# Edits at the interface of a minibinder and a DUF1878 protein

A phenylalanine projects from a helix of the target, a DUF1878 family protein from Halobacillus, with an alanine and a glycine one turn further along. The starting design, a 92-residue minibinder, lay across this surface with its second and third helices. All structures and binding effects described here were predicted by computation, not measured in a laboratory.

Target sequence: MSKIEGLKGKEFHLKLLLQIDEMSQYPFTKLVVEHGLSEKEYEQTIELVKELYYTYLEELGEGYIHQEHLLFHFAGMLNYKLPVEKTFIAMYEEQIYPGLMAKFIEWTTYKR

Starting binder sequence: MKNKERILKEFEELKEEYEEAVEKLKEDIDKKEIIKLFFEFNASARALFKKLDKYKDSDDFSEELKKYLMNLVEELLEIVNEKLEKLKKKKK

The predicted pose of the binder on its target:
């Protein structure tokens, strides 16, 4: 009972923090919190993107120009709790590997 | 119990969506269509993952189905990567 009440109190305080205007600068962090990622799930998400970023850089150095496989890998392997397109847009805005995230945004723009 | 049957029905529908995507990937389609096919299937799979995460059972049903779903996503990803490699050769 007291542990459950403590969790409800923490949930309310968290919702208040998410409403603070400064959190608009941290849209990926907001997604992590809003979708309930654990610390392990968060770390795995960062590691996934880090590995994709290293592949992105390696392929650029080798002269590759068609790297859409990175997008498919990200989309398929991203933790299922996170919405794919909102996540890479949020990562771009929070400047988490923004060069790669900009490519993901470019490749998923269906208006072209 | 009703929820389990509903989940299994959604899983069968997802398998049909997978097979349809695989067949379309054999056709002469461009990168925009490949992206659309994969993202549509992936969204359906992720929605089912979310339902399975909330499903409470005393057996291994949800965990076994999650493993199978991840395998389908990985298989489709491999097929997409092979298709992308073929497209690179044609444009060269």
């Amino acid at each position: 009972m007291s542990k459950i009440e403590g969790l409800k109190g923490k949930e309310f305080h968290l919702k208040l923090l998410l409403q603070i205007d400064e959190m608009s600068q941290y849209p990926f962090t907001k997604l992590v919190v809003e979708h309930g990622l654990s610390e392990k799930e968060y770390e795995q998400t960062i590691e996934l993107v880090k590995e994709l970023y290293y592949t992105y850089l390696e392929e650029l150095g080798e002269g590759y120009i068609h790297q859409e496989h990175l997008l498919f890998h990200f989309a398929g392997m991203l933790n299922y709790k996170l919405p794919v397109e909102k996540t890479f847009i949020a990562m771009y805005e929070e400047q988490i590997y923004p060069g790669l995230m900009a490519k993901f945004i470019e490749w998923t723009t269906y208006k072209r | 119990m009703k929820n389990k049957e509903r989940i299994l029905k959604e899983f069968e529908e997802l398998k049909e969506e997978y097979e349809e995507a695989v067949e379309k990937l054999k056709e002469d389609i461009d990168k925009k269509e490949i992206i659309k096919l994969f993202f549509e299937f992936n969204a359906s799979a992720r929605a089912l993952f979310k339902k399975l995460d909330k499903y409470k059972d005393s057996d291994d049903f949800s965990e076994e189905l999650k493993k199978y779903l991840m395998n389908l996503v990985e298989e489709l990803l491999e097929i997409v990567n092979e298709k992308l490699e073929k497209l690179k050769k044609k444009k060269k």

Each variant was made from the best design so far and compared with it. Edited residues always belong to the binder, and the partners they touch belong to the target.

## 1. Phe38Leu + Asn81Gln

Phe38 rested on the target's Phe72, Ala75 and Gly76, while Asn81 only grazed His69. In a word, the predicted result was worse, and by a wide margin. No reliable pose emerged. Leucine may cover that shallow surface less well than a flat ring, although neither edit was tested alone.

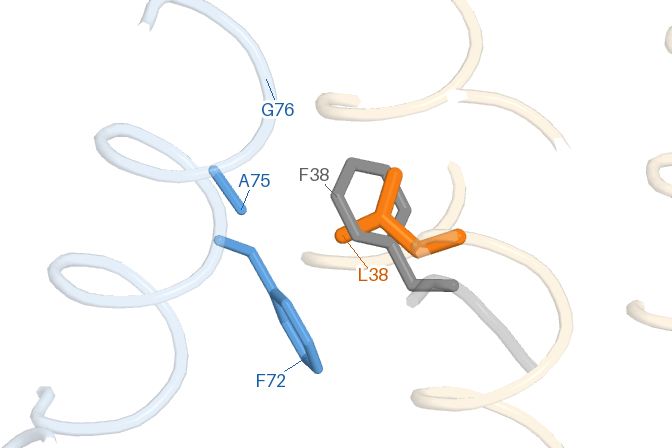
Phe38Leu beside target Phe72, Ala75 and Gly76, with the old side chain gray, the new one orange and target residues blue. Only one of the repeated predictions is pictured each time, with dashes for its possible hydrogen bonds; the discussion ignores those that don't recur across predictions.

## 2. Lys31Leu + Leu77Glu

Lys31 formed a salt bridge with Glu68 and a hydrogen bond with His66, and Leu77 lay against Phe72 and His73. Swapping in this pair gave a stronger predicted binder, and both edits were carried forward. Leu31 kept only packing against Glu68, while Glu77 preserved its predecessor's contacts and added a hydrogen bond to His73. That bond may have helped, but the two contributions could not be separated.

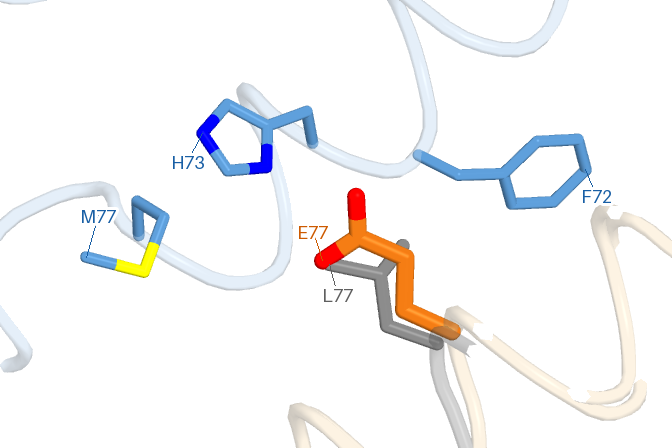
Leu77Glu beside target Phe72, His73 and Met77.

## 3. Arg46Gln

Arg46 hydrogen-bonded to the backbone of the target's Leu78, Asn79 and Leu82 and leaned on Tyr80 and Val84. With glutamine, predicted binding came out far weaker than for the best design so far. The binder could not be placed with confidence, probably because glutamine lacks the reach and the multiple donors needed to engage several loop carbonyls at once.

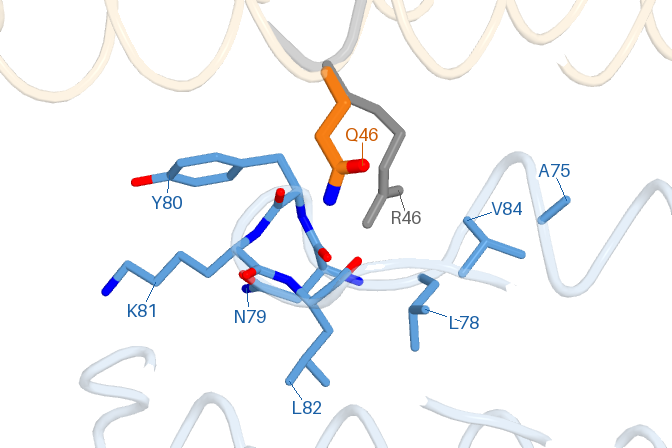
Arg46Gln overlaid on the earlier pose, with the target loop from Leu78 to Leu82.

## 4. Met70Pro + Leu84Ile

Met70 brushed the target's Gly76 and Met77, and Leu84 contacted Glu68, His69 and Phe72. These edits appeared to hurt binding in the model. Pro70 met Tyr80, Ile84 retained only Phe72, and the binder's Ile34, Ile35 and Phe38 each lost a contact. Proline disrupts helices and isoleucine branches close to the backbone, so either could have disturbed the fit.

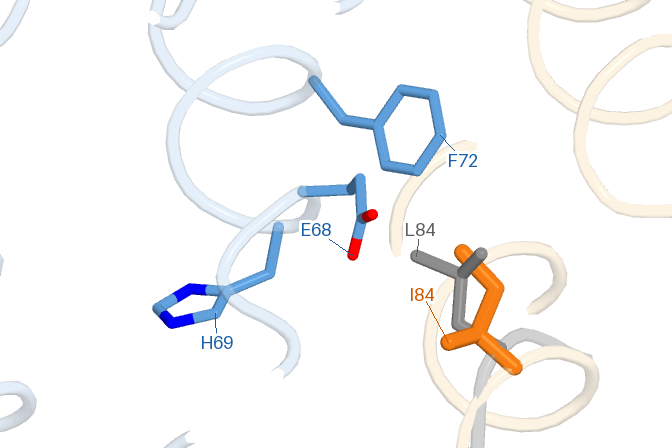
Leu84Ile beside target Glu68, His69 and Phe72.

## 5. Lys91Leu

Lys91, in the binder's tail, made only glancing contact with His66. The prediction was best summed up as much worse. No dependable pose was found, a result that so marginal a contact does not explain.

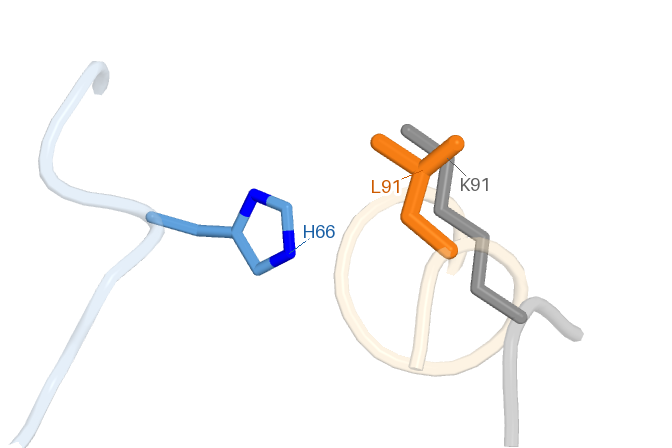
Lys91Leu overlaid on the earlier pose, near target His66.

## 6. Leu31Phe + Val80Asn

Leu31 lay against Glu68, and Val80 against Phe72. Introducing both edits left a far weaker predicted binder, without a trustworthy pose. Asparagine may have been too polar to sit beside the target's ring, or phenylalanine too bulky at position 31.

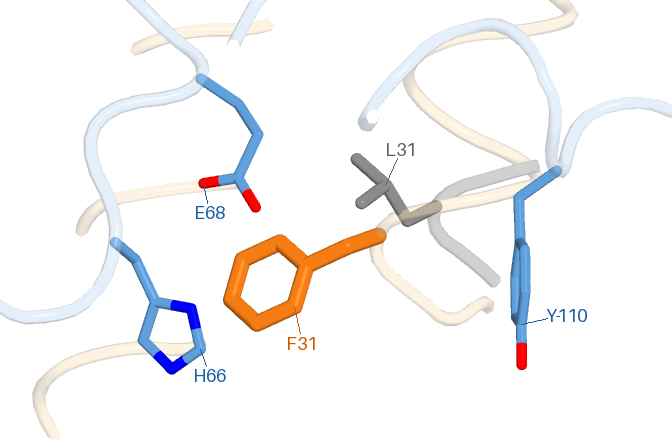
Leu31Phe beside target His66, Glu68 and Tyr110.

## 7. Phe38Met + Asn81Thr

Phe38 spanned Phe72, Ala75 and Gly76, with Asn81 at the fringe of His69. With this pair, computed binding came out far below that of the best design so far. The complex again lacked a convincing arrangement. A flexible methionine may be a poor substitute for a rigid ring, though threonine could also have weakened the third helix.

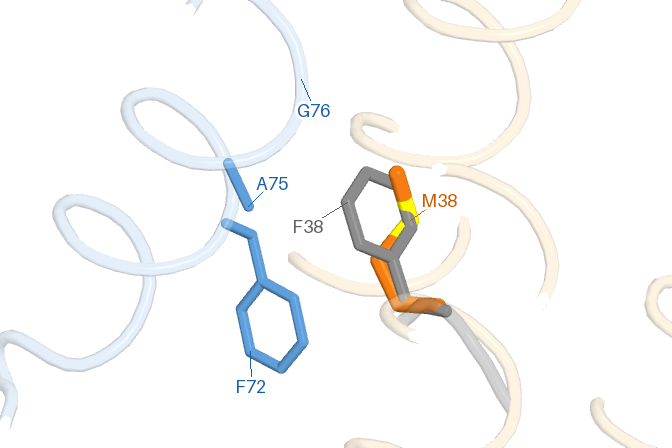
Phe38Met overlaid on the earlier pose, with target Phe72, Ala75 and Gly76.

## 8. Phe49Met

Phe49 sat against the target's Tyr80. The edit seemed to help predicted binding and was retained. Met49 kept that contact, while the binder's Lys66 gained a hydrogen bond to Tyr80 and its Arg46 gained one to the backbone of Ala75. The more pliable side chain perhaps let its neighbours settle closer to the target.

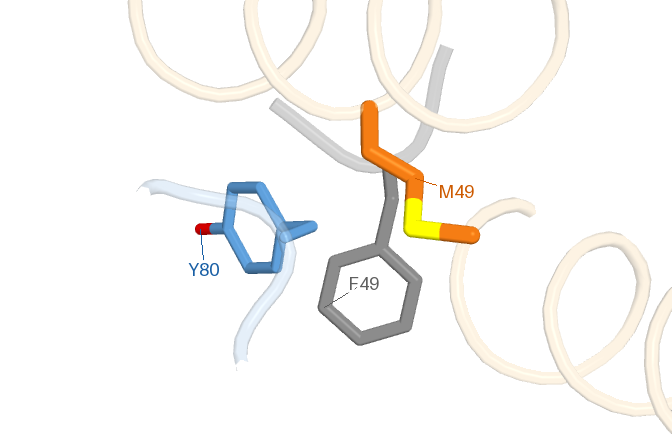
Phe49Met beside target Tyr80.

## 9. Leu31Phe + Phe39Met

Leu31 touched Glu68, and Phe39 nestled among the target's Leu71, Ala75, Val84, Glu85 and Thr108. The computed verdict was much worse. Phe31 scarcely reached Glu68, Met39 held only Ala75 and Val84, and the binder's Phe38 slipped off Ala75 and Gly76. An underfilled pocket at position 39 was a plausible cause, although Leu31Phe may have contributed.

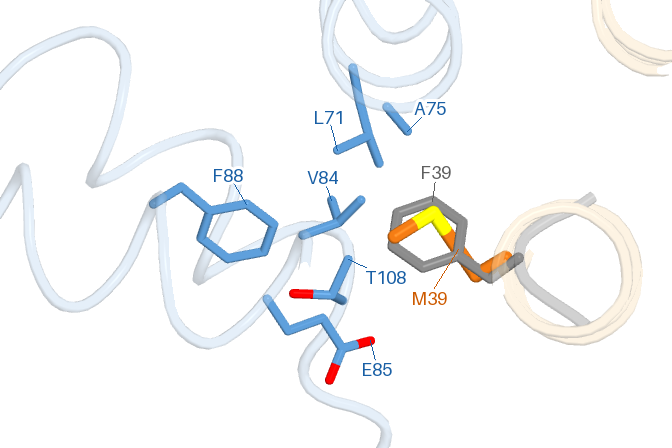
Phe39Met among target Leu71, Ala75, Val84, Glu85 and Thr108.

## 10. Phe39Ser

Phe39 occupied the pocket bordered by Leu71, Val84 and Thr108. Substituting serine alone left a far weaker binder in the prediction. No firm pose remained, which suggested that a small polar group cannot replace the ring in this largely nonpolar hollow.

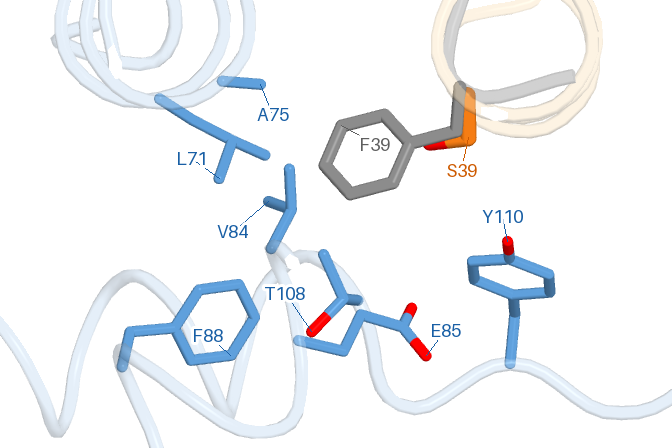
Phe39Ser overlaid on the earlier pose, with target Leu71, Ala75, Val84 and Thr108.

## 11. Ile35Glu

Ile35 contacted Leu71, Phe72 and Tyr110. With glutamate, modelled binding came out much weaker than for the best design so far. Glu35 kept Phe72 and formed a salt bridge with Lys111, but lost Leu71 and Tyr110, and nearby binder residues shed contacts too. The ion pair apparently did not repay the loss of hydrophobic packing.

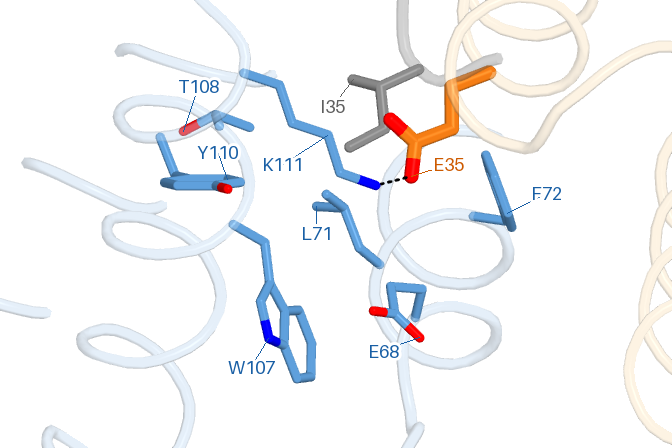
Ile35Glu among target Leu71, Phe72, Tyr110 and Lys111.

## 12. Ile35Val + Phe38Val

Ile35 and Phe38 shared Phe72, the former also reaching Leu71 and Tyr110, the latter Ala75 and Gly76. The two valines appeared to hurt predicted binding severely. Each touched only Phe72, and the binder's Arg46 lost its bond to the backbone of Leu82. Nonpolar character seemed insufficient without enough bulk, though the loss could not be assigned to either edit.

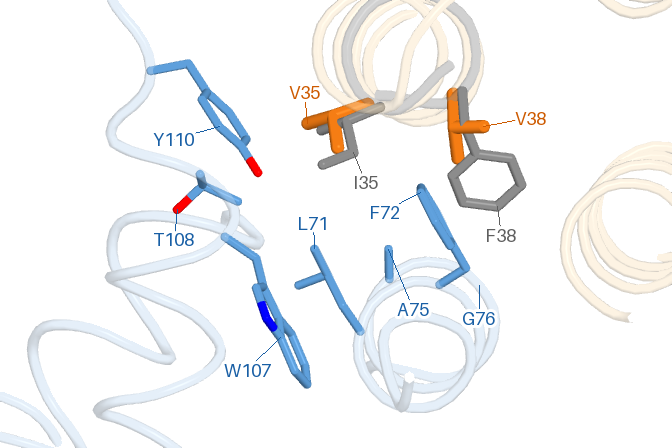
Ile35Val + Phe38Val beside target Leu71, Phe72, Ala75, Gly76 and Tyr110.

## 13. Arg46Val

Arg46 now bonded to the backbone of Ala75 as well as Leu78, Asn79 and Leu82. Put briefly, the prediction was far worse. As with glutamine, the model found no secure placement. Valine's side chain donates no hydrogen bonds, which strengthened the inference that this loop requires arginine's long, polar reach.

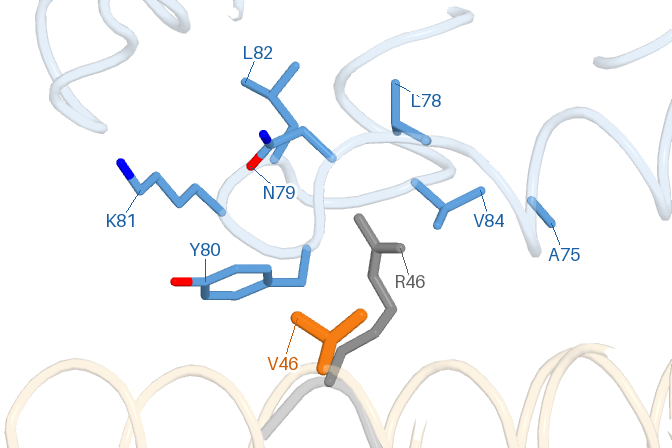
Arg46Val overlaid on the earlier pose, with target Ala75 and the loop from Leu78 to Leu82.

## 14. Glu33Asp + Lys88Tyr

Glu33 had no persistent partner on the target, whereas Lys88 lay against His66 and hydrogen-bonded to its backbone. Exchanging both produced a stronger predicted binder, and the pair was kept. Asp33 stayed clear of the interface, while Tyr88 rested on His66 and hydrogen-bonded to Glu68. Tyrosine's ring and hydroxyl offered a plausible explanation, but that edit was not isolated.

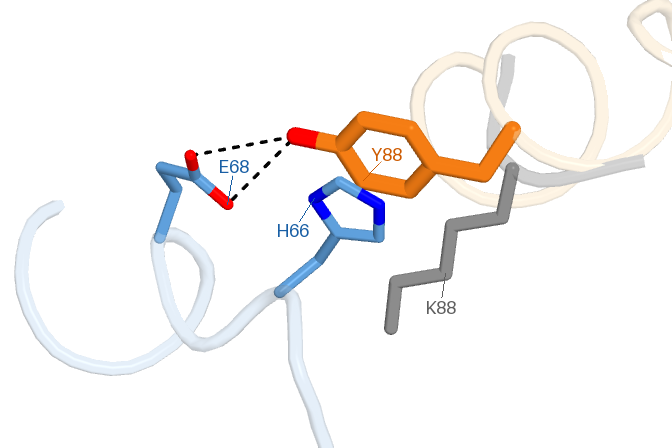
Lys88Tyr beside target His66 and Glu68.

## 15. Leu31Asp + Asn81His

Leu31 leaned on Glu68, and Asn81 skimmed His69. With these edits, predicted binding fell far short of the best design so far. His81 packed against His69, but Asp31 lost steady contact, and the binder's Lys32, Ile34 and Ile35 each lost a partner. Repulsion between Asp31 and the target's Glu68 was one possible reason, though an effect of His81 could not be excluded.

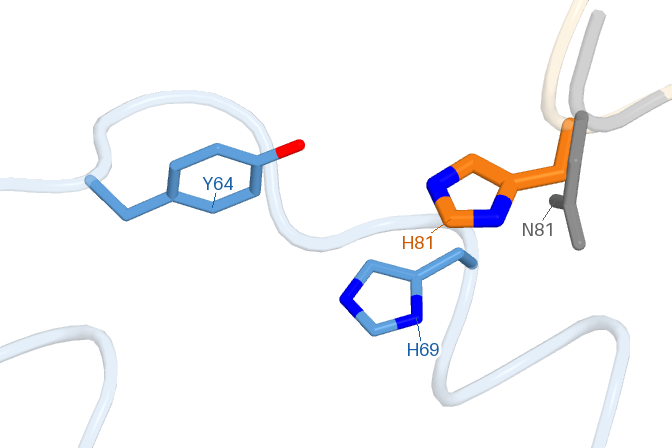
Asn81His beside target Tyr64 and His69.

## 16. Phe38Trp

Phe38 covered Phe72, Ala75 and Gly76. Tryptophan seemed to hurt binding in the model. It kept Phe72 and Gly76 and hydrogen-bonded to the backbone of Phe72, but no longer touched Ala75, and the binder's Asn42 lost its bond to that residue. The larger ring probably displaced its neighbours.

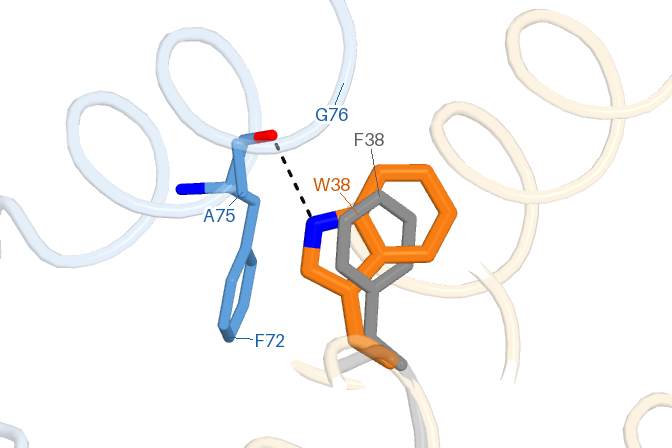
Phe38Trp beside target Phe72, Ala75 and Gly76.

## The final design and the preferences of the site

The best design overall was variant 14, carrying Lys31Leu + Glu33Asp + Phe49Met + Leu77Glu + Lys88Tyr. It was predicted to bind far better than the starting design, with a confidently modelled interface.

Final binder sequence: MKNKERILKEFEELKEEYEEAVEKLKEDIDLKDIIKLFFEFNASARALMKKLDKYKDSDDFSEELKKYLMNLVEELEEIVNEKLEKLYKKKK

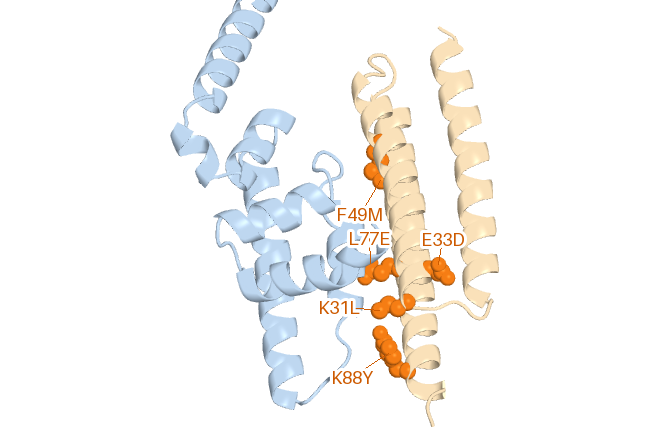
The final complex, with the target pale blue, the binder pale orange and side chains that differ from the start as orange spheres.

The predictions favored a hydrophobic centre on the binder's second helix: isoleucine at 35 against the target's Leu71 and Phe72, phenylalanine at 38 over Ala75 and Gly76, and phenylalanine at 39 in the pocket beside Val84. The binder's Ile34, Val80 and Leu84 completed the packing around Phe72. Arginine was favored at 46 for bonding to the target's loop backbone, and methionine at 49 beside Tyr80. At the rim, the preferred design placed Leu31 against Glu68 and used Glu77 and Tyr88 to hydrogen-bond to the target's His73 and Glu68, although each arrived with a second edit.

The predictions argued against a negative charge at 35, a small polar residue at 39, tryptophan at 38 and shorter side chains at 46. Less certainly, because the edits were paired, they also disfavored smaller residues at 38, phenylalanine or aspartate at 31, asparagine at 80 and proline within the third helix. Lys91 was best left in place, for reasons its contacts did not reveal.